# Substitutions at the interface of an antibody Fv with a ComN-like regulator

The surface covered by the binder comprised two helical segments and the loop residues leading into them, in the ComN-like post-transcriptional regulator from Vagococcus. The binder was an antibody Fv. All structures were computed, and every judgement about binding rested on a prediction of the interface, with nothing measured.

Target sequence: MSKKISMTTNWLLKGTIKEQVKSLLKSGYTEVTEKDMLDYLVNFRWKRKQPETIQKMKEDIKKITANDYFDYQQLKAVTKVGFDDLDHLL

Starting design: VH: EVTLKESGPALVKPTQTLTLTCTFSGFSFDTDMIWVGWIRQPPGKALEWLANIGSDDEKDYNPSLKNRLTISKDTSKNQVVLTMTNMDPVDTATYYCARTYRLTIDVWGQGTMVTVSS VL: DIQMTQSPSSLSASVGDRVTITCLASEDLDGYLAWYQQKPGKAPKLLIYAADKLESGVPSRFSGSGSGTDYTLTISSLQPEDFATYYCQQEAKVPWTFGGGTKVEIK

Residues were numbered sequentially along each chain, with binder positions marked VH or VL. In the starting model, VH W35 lay against target M7, T8 and W11, while VH M33, R102 and L103 also gathered around that tryptophan. VH D32 formed a salt bridge with target K14, and VL W96 a hydrogen bond with target T8. Each variant was made from, and compared with, the best design so far, termed the incumbent.

(1) VH D60E lengthened a CDR-H2 aspartate that rested against target S6 and M7 and hydrogen-bonded to the M7 backbone. The modelled interface deteriorated. No reliable pose emerged, but in this sequence background the extra methylene may have moved the carboxylate away from its backbone partner.

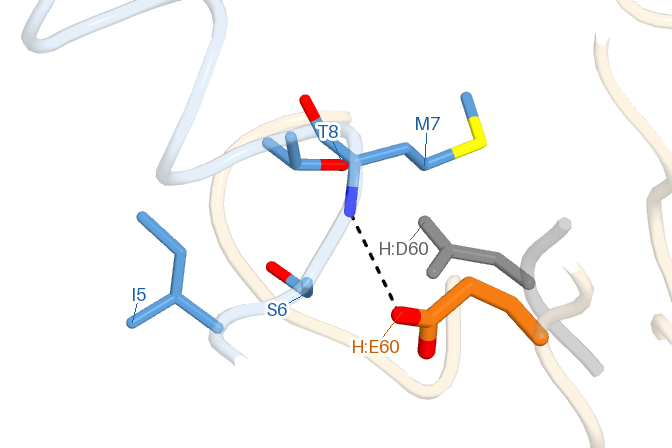
VH D60E beside target S6, M7 and T8, with the old side chain in gray, the new one in orange and target residues in blue. Dashes in these pictures mark polar contacts in a single prediction; the discussion ignores those that don't recur across predictions.

(2) VL Y32E put an acid in place of the CDR-L1 tyrosine that contacted target L12. The predicted effect was negative, and the binder could not be placed with confidence. A flexible, charged side chain was probably a poorer partner for leucine than an aromatic ring.

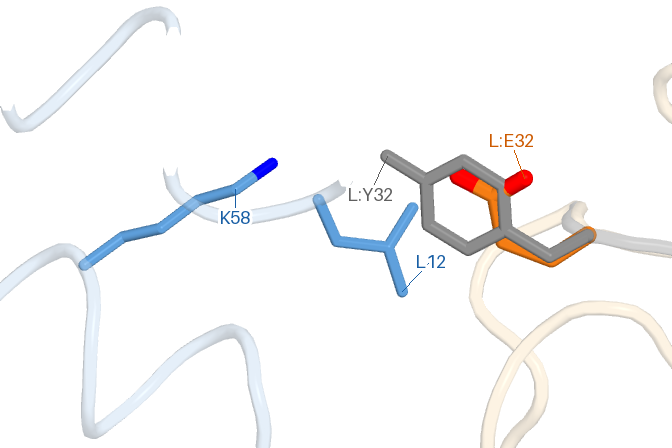
VL Y32E near target L12 and K58, with the variant overlaid on the earlier pose.

(3) VL Y32W exchanged the same tyrosine, next to target L12, for a larger aromatic residue. The modelled interface deteriorated here too, leaving the geometry uncertain. Aromatic character alone appeared insufficient, perhaps because the indole was too bulky for the space.

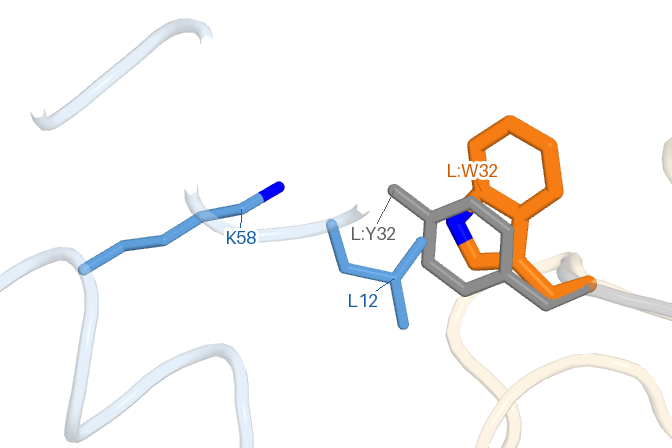
VL Y32W superimposed on the earlier pose, with target L12 and K58.

(4) VH D32F/D60Y was combined with VL D30M/E91S. In VH, D32 had paired with target K14, and D60 had engaged target S6 and M7. In VL, D30 had only grazed target Q55, as E91 had target T8 and L12. Together the substitutions had a negative predicted effect and gave no dependable pose. Losing the carboxylates behind a salt bridge and a backbone hydrogen bond was a plausible cause, although the individual effects could not be separated.

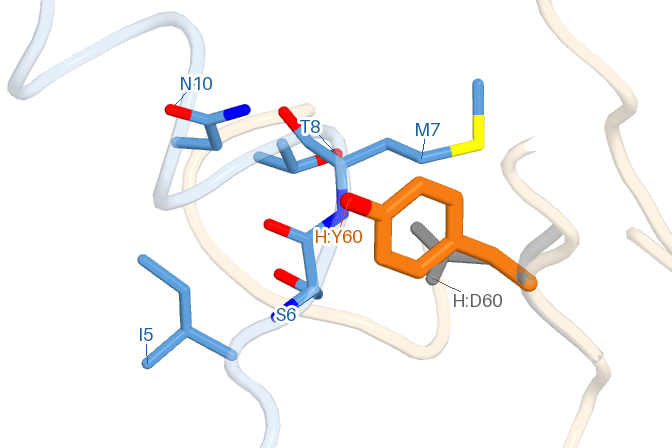
VH D60Y near target S6, M7, T8 and N10, with the variant placed on the earlier pose.

(5) VL A92Y introduced a large ring at a CDR-L3 alanine in marginal contact with target T8 and L12. A deterioration of the modelled interface followed, so the starting design remained the incumbent. The new contacts could not be established, but the position may have had too little room for tyrosine.

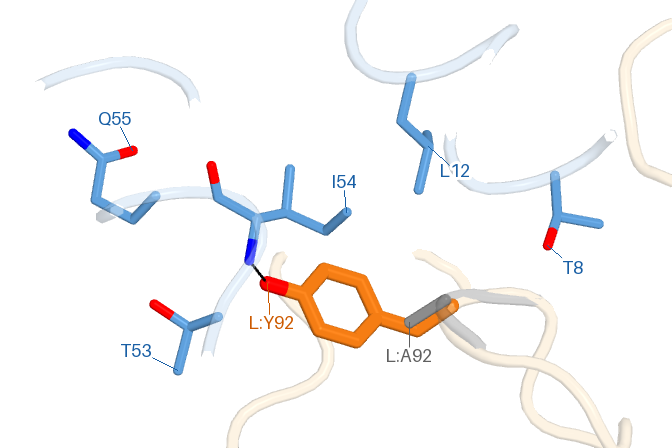
VL A92Y among target T8, L12, T53, I54 and Q55.

(6) VH L103V shortened a CDR-H3 leucine that lay against target T8 and W11. The modelled interface improved, and this variant became the incumbent. The valine contacted target W11 and L12, while VL Y32 gained a contact with target I54. A compact, branched side chain probably preserved the hydrophobic packing while letting VL settle closer to the second helical segment.

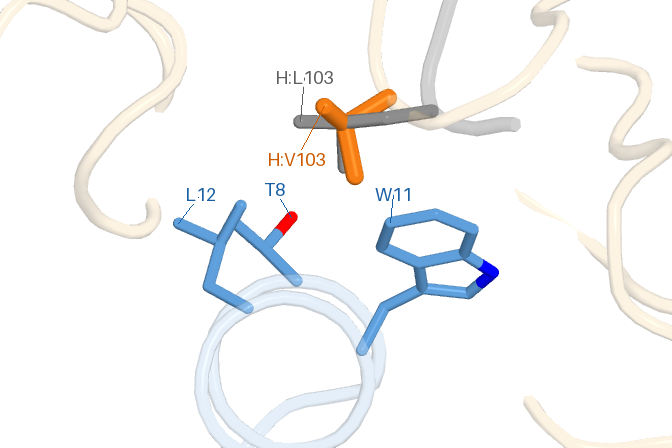
VH L103V alongside target T8, W11 and L12.

(7) VH W35L was joined by VL D28Q/Y32F/A92S. VH W35 had spanned target M7, T8 and W11, and VL Y32 now met target L12 and I54 and hydrogen-bonded to target K58. VL D28 had merely brushed target T53, and VL A92 target T8, L12 and I54. The predicted effect was strongly negative, with no trustworthy pose. Leucine offered less packing surface than tryptophan, and phenylalanine lacked the hydrogen-bonding hydroxyl of tyrosine. Either loss could have contributed, but neither was tested alone.

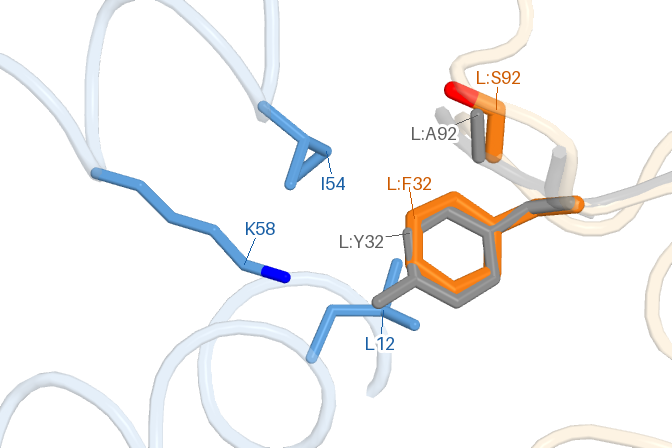
VL Y32F/A92S with target L12, I54 and K58.

(8) VH M33D replaced a CDR-H1 methionine touching target W11 with a short acidic residue. The predicted effect was positive, and the substitution was carried forward with VH L103V. The aspartate formed a hydrogen bond to target W11. Although largely hydrophobic, tryptophan carries a ring NH that can donate such a bond, so this position may have favored a polar partner for the edge of the indole.

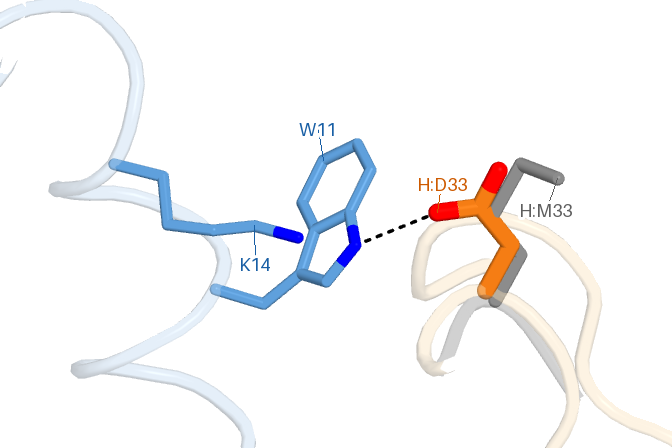
VH M33D next to target W11 and K14.

(9) VH V103R placed arginine where valine had nestled against target W11 and L12. The modelled interface deteriorated sharply, and no clear arrangement of the complex was obtained. A long, charged side chain was presumably hard to bury at a hydrophobic site where even leucine had fared worse than valine.

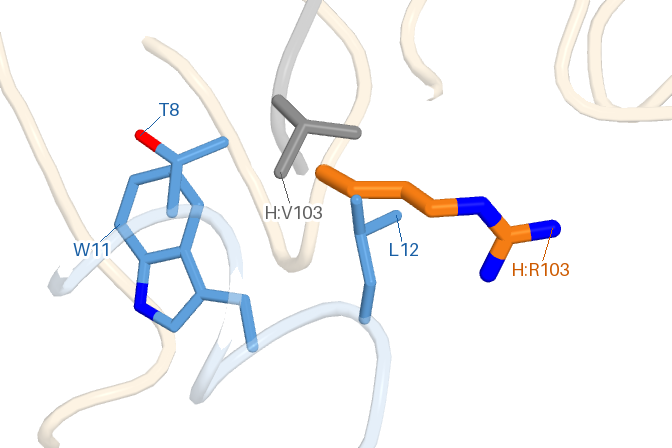
VH V103R with target T8, W11 and L12.

(10) VH R102E reversed the charge of a CDR-H3 residue that leaned on target W11. This had a large negative predicted effect and left the pose unresolved. Arginine can lay its aliphatic stem and cationic head against an aromatic ring, whereas glutamate was probably ill suited to the electron-rich face of the indole.

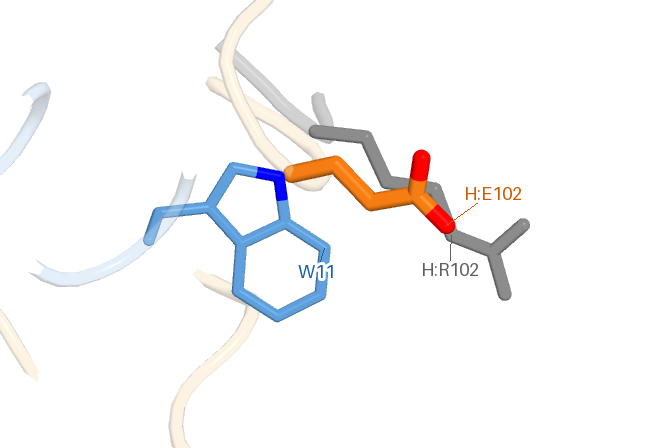
VH R102E beside target W11.

(11) VL K93Q substituted a neutral amide for the CDR-L3 lysine that hydrogen-bonded to the backbone of target E52. The modelled interface deteriorated markedly, and no contacts could be assigned with confidence. Glutamine can also donate hydrogen bonds, which suggested that the reach of lysine, or its positive charge near an acidic residue, was what mattered.

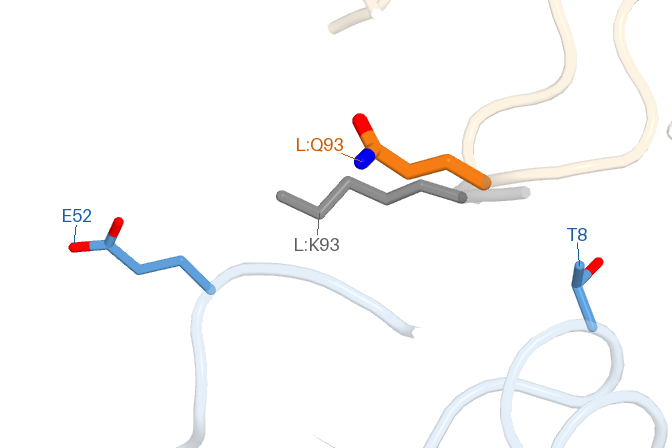
VL K93Q with target T8 and E52.

(12) VH D33Q/I53V/D60E was paired with VL Y32H. In VH, D33 had hydrogen-bonded to target W11, I53 had scarcely reached target M7, and D60 had contacted target S6 and M7, bonding to the backbone of the latter. VL Y32 had engaged target L12, I54 and K58. The modelled interface improved, making this variant the incumbent. VH Q33 rested against target W11 without the hydrogen bond, and VH V53 stayed peripheral. VH E60 lay against target M7 and hydrogen-bonded to the backbones of M7 and T8 and to the T8 side chain. VL H32 preserved the contacts of the tyrosine, including its hydrogen bond. Elsewhere, VL D28 gained contact with target Q55, and VH N52 lost contact with target M7. The richer bonding of the glutamate offered one explanation, since exposed backbone NH groups at the start of a helix suit a carboxylate. However, VH D60E alone had been unfavorable in variant 1, so any benefit apparently depended on its surroundings, and no single substitution could be credited.

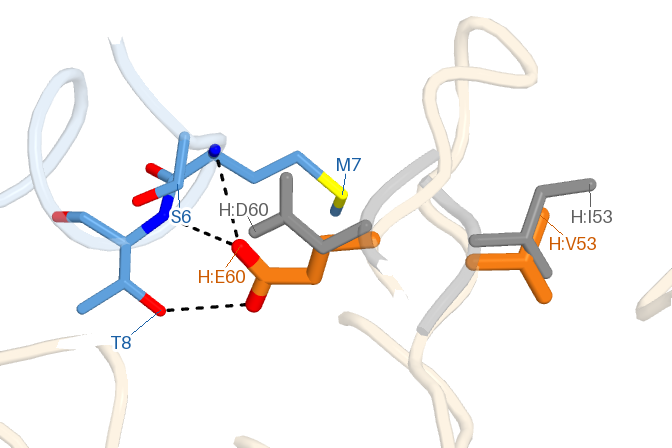
VH I53V/D60E near target S6, M7 and T8.

(13) VH W35E/E58W was combined with VL E27N/H32Y. VH W35 had covered target M7, T8 and W11, with VH E58 also touching M7. VL E27 had met target T53, and VL H32 target L12, I54 and K58. The predicted effect was strongly negative, and the binder found no convincing placement. Putting a charge in place of the central tryptophan seemed the likeliest cause, though the other substitutions could have shared responsibility.

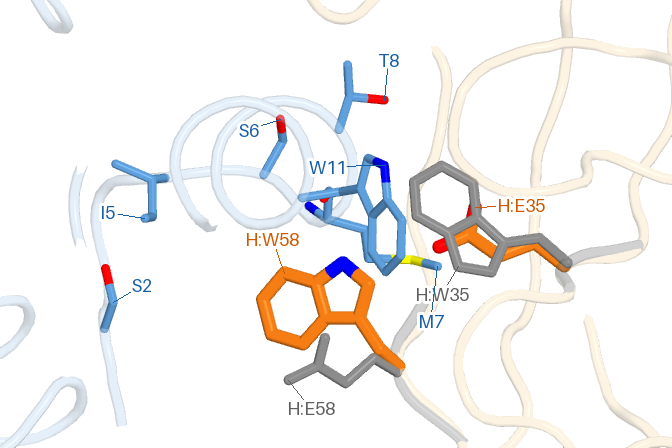
VH W35E/E58W overlaid on the earlier pose, near target S6, M7, T8 and W11.

(14) VH D32Y/E58W was accompanied by VL D30Q/V94T. VH D32 had formed the salt bridge with target K14, and VH E58 had adjoined target M7. VL D30 by now contacted target Q55 and formed a salt bridge with target K58, while VL V94 sat against target S6. The modelled interface deteriorated severely, yielding no reliable pose. Removing the acidic partners of both lysines may have been costly, although added bulk near target M7 could not be excluded.

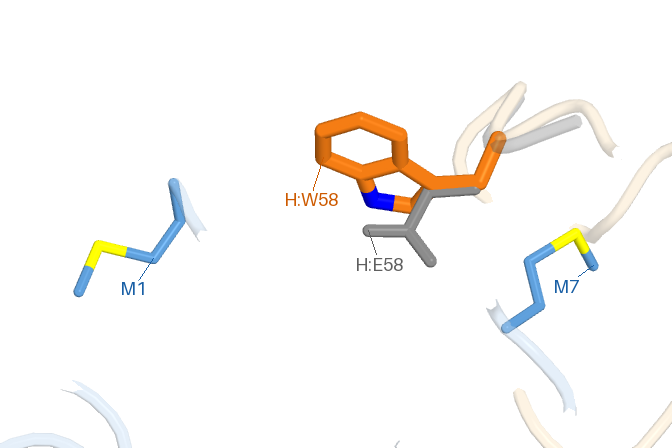
VH E58W with target M1 and M7, the variant superimposed on the earlier pose.

(15) VL D30E added a methylene to the aspartate that touched target Q55 and paired with target K58. Although the charge was conserved, the predicted effect was strongly negative. The glutamate lay against target T53 and I54 and hydrogen-bonded to the backbones of I54 and Q55, but the salt bridge was gone. VH E60 gained contact with target S6 and VH V103 with target T8, whereas VH E60 lost its hydrogen bonds to target T8 and VL E27 parted from target T53. The longer side chain appeared to shift the binder, at a cost that the new contacts did not repay.

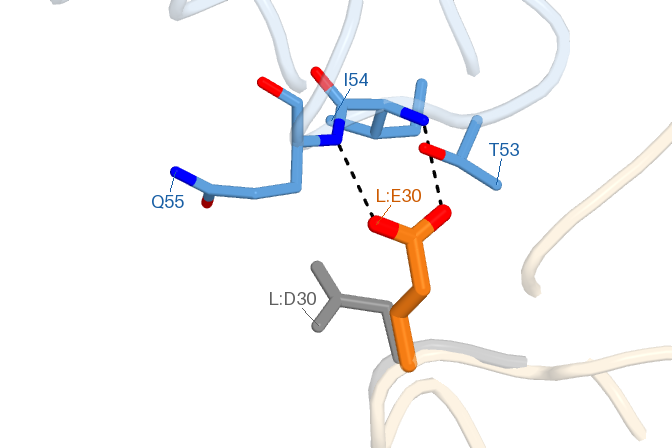
VL D30E beside target T53, I54 and Q55, with the earlier binder overlaid on the new pose.

The best design overall was variant 12, which differed from the start by VH M33Q/I53V/D60E/L103V and VL Y32H. Its modelled interface was greatly improved over that of the starting design and was predicted with moderate confidence.

Final design: VH: EVTLKESGPALVKPTQTLTLTCTFSGFSFDTDQIWVGWIRQPPGKALEWLANVGSDDEKEYNPSLKNRLTISKDTSKNQVVLTMTNMDPVDTATYYCARTYRVTIDVWGQGTMVTVSS VL: DIQMTQSPSSLSASVGDRVTITCLASEDLDGHLAWYQQKPGKAPKLLIYAADKLESGVPSRFSGSGSGTDYTLTISSLQPEDFATYYCQQEAKVPWTFGGGTKVEIK

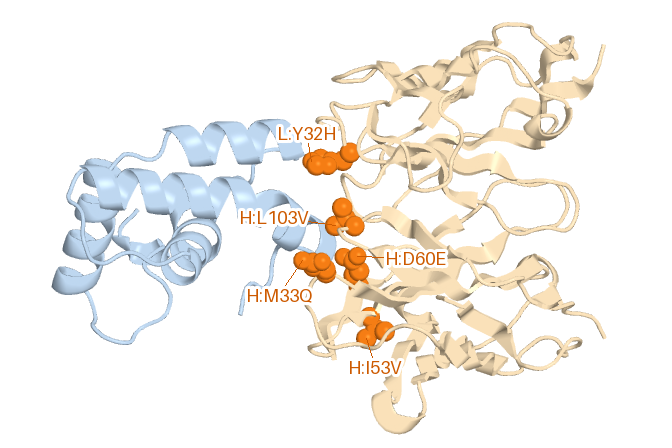
The final complex, with the target in pale blue, the binder in pale orange and side chains that differ from the start as orange spheres.

Taken together, the predictions favored a closely fitted core around target M7, T8, W11 and L12: a broad aromatic at VH 35, arginine at VH 102, compact valine at VH 103 and a polar residue at VH 33. At VL 32 they favored a modest ring capable of hydrogen bonding, histidine or tyrosine, to span target L12, I54 and K58. Around this core, the preferred design used aspartates at VH 32 and VL 30 for target K14 and K58, lysine at VL 93 for the target E52 backbone, and a carboxylate at VH 60, its best length dependent on context, for the backbone of target M7 and T8. Support for VH D32 and W35 came only from their contacts and from combined substitutions. The predictions disfavored bulky replacements at VL 32, VL 92 and VH 103, glutamate at VL 32 or VH 102, glutamine at VL 93, and even a one-carbon extension of VL D30.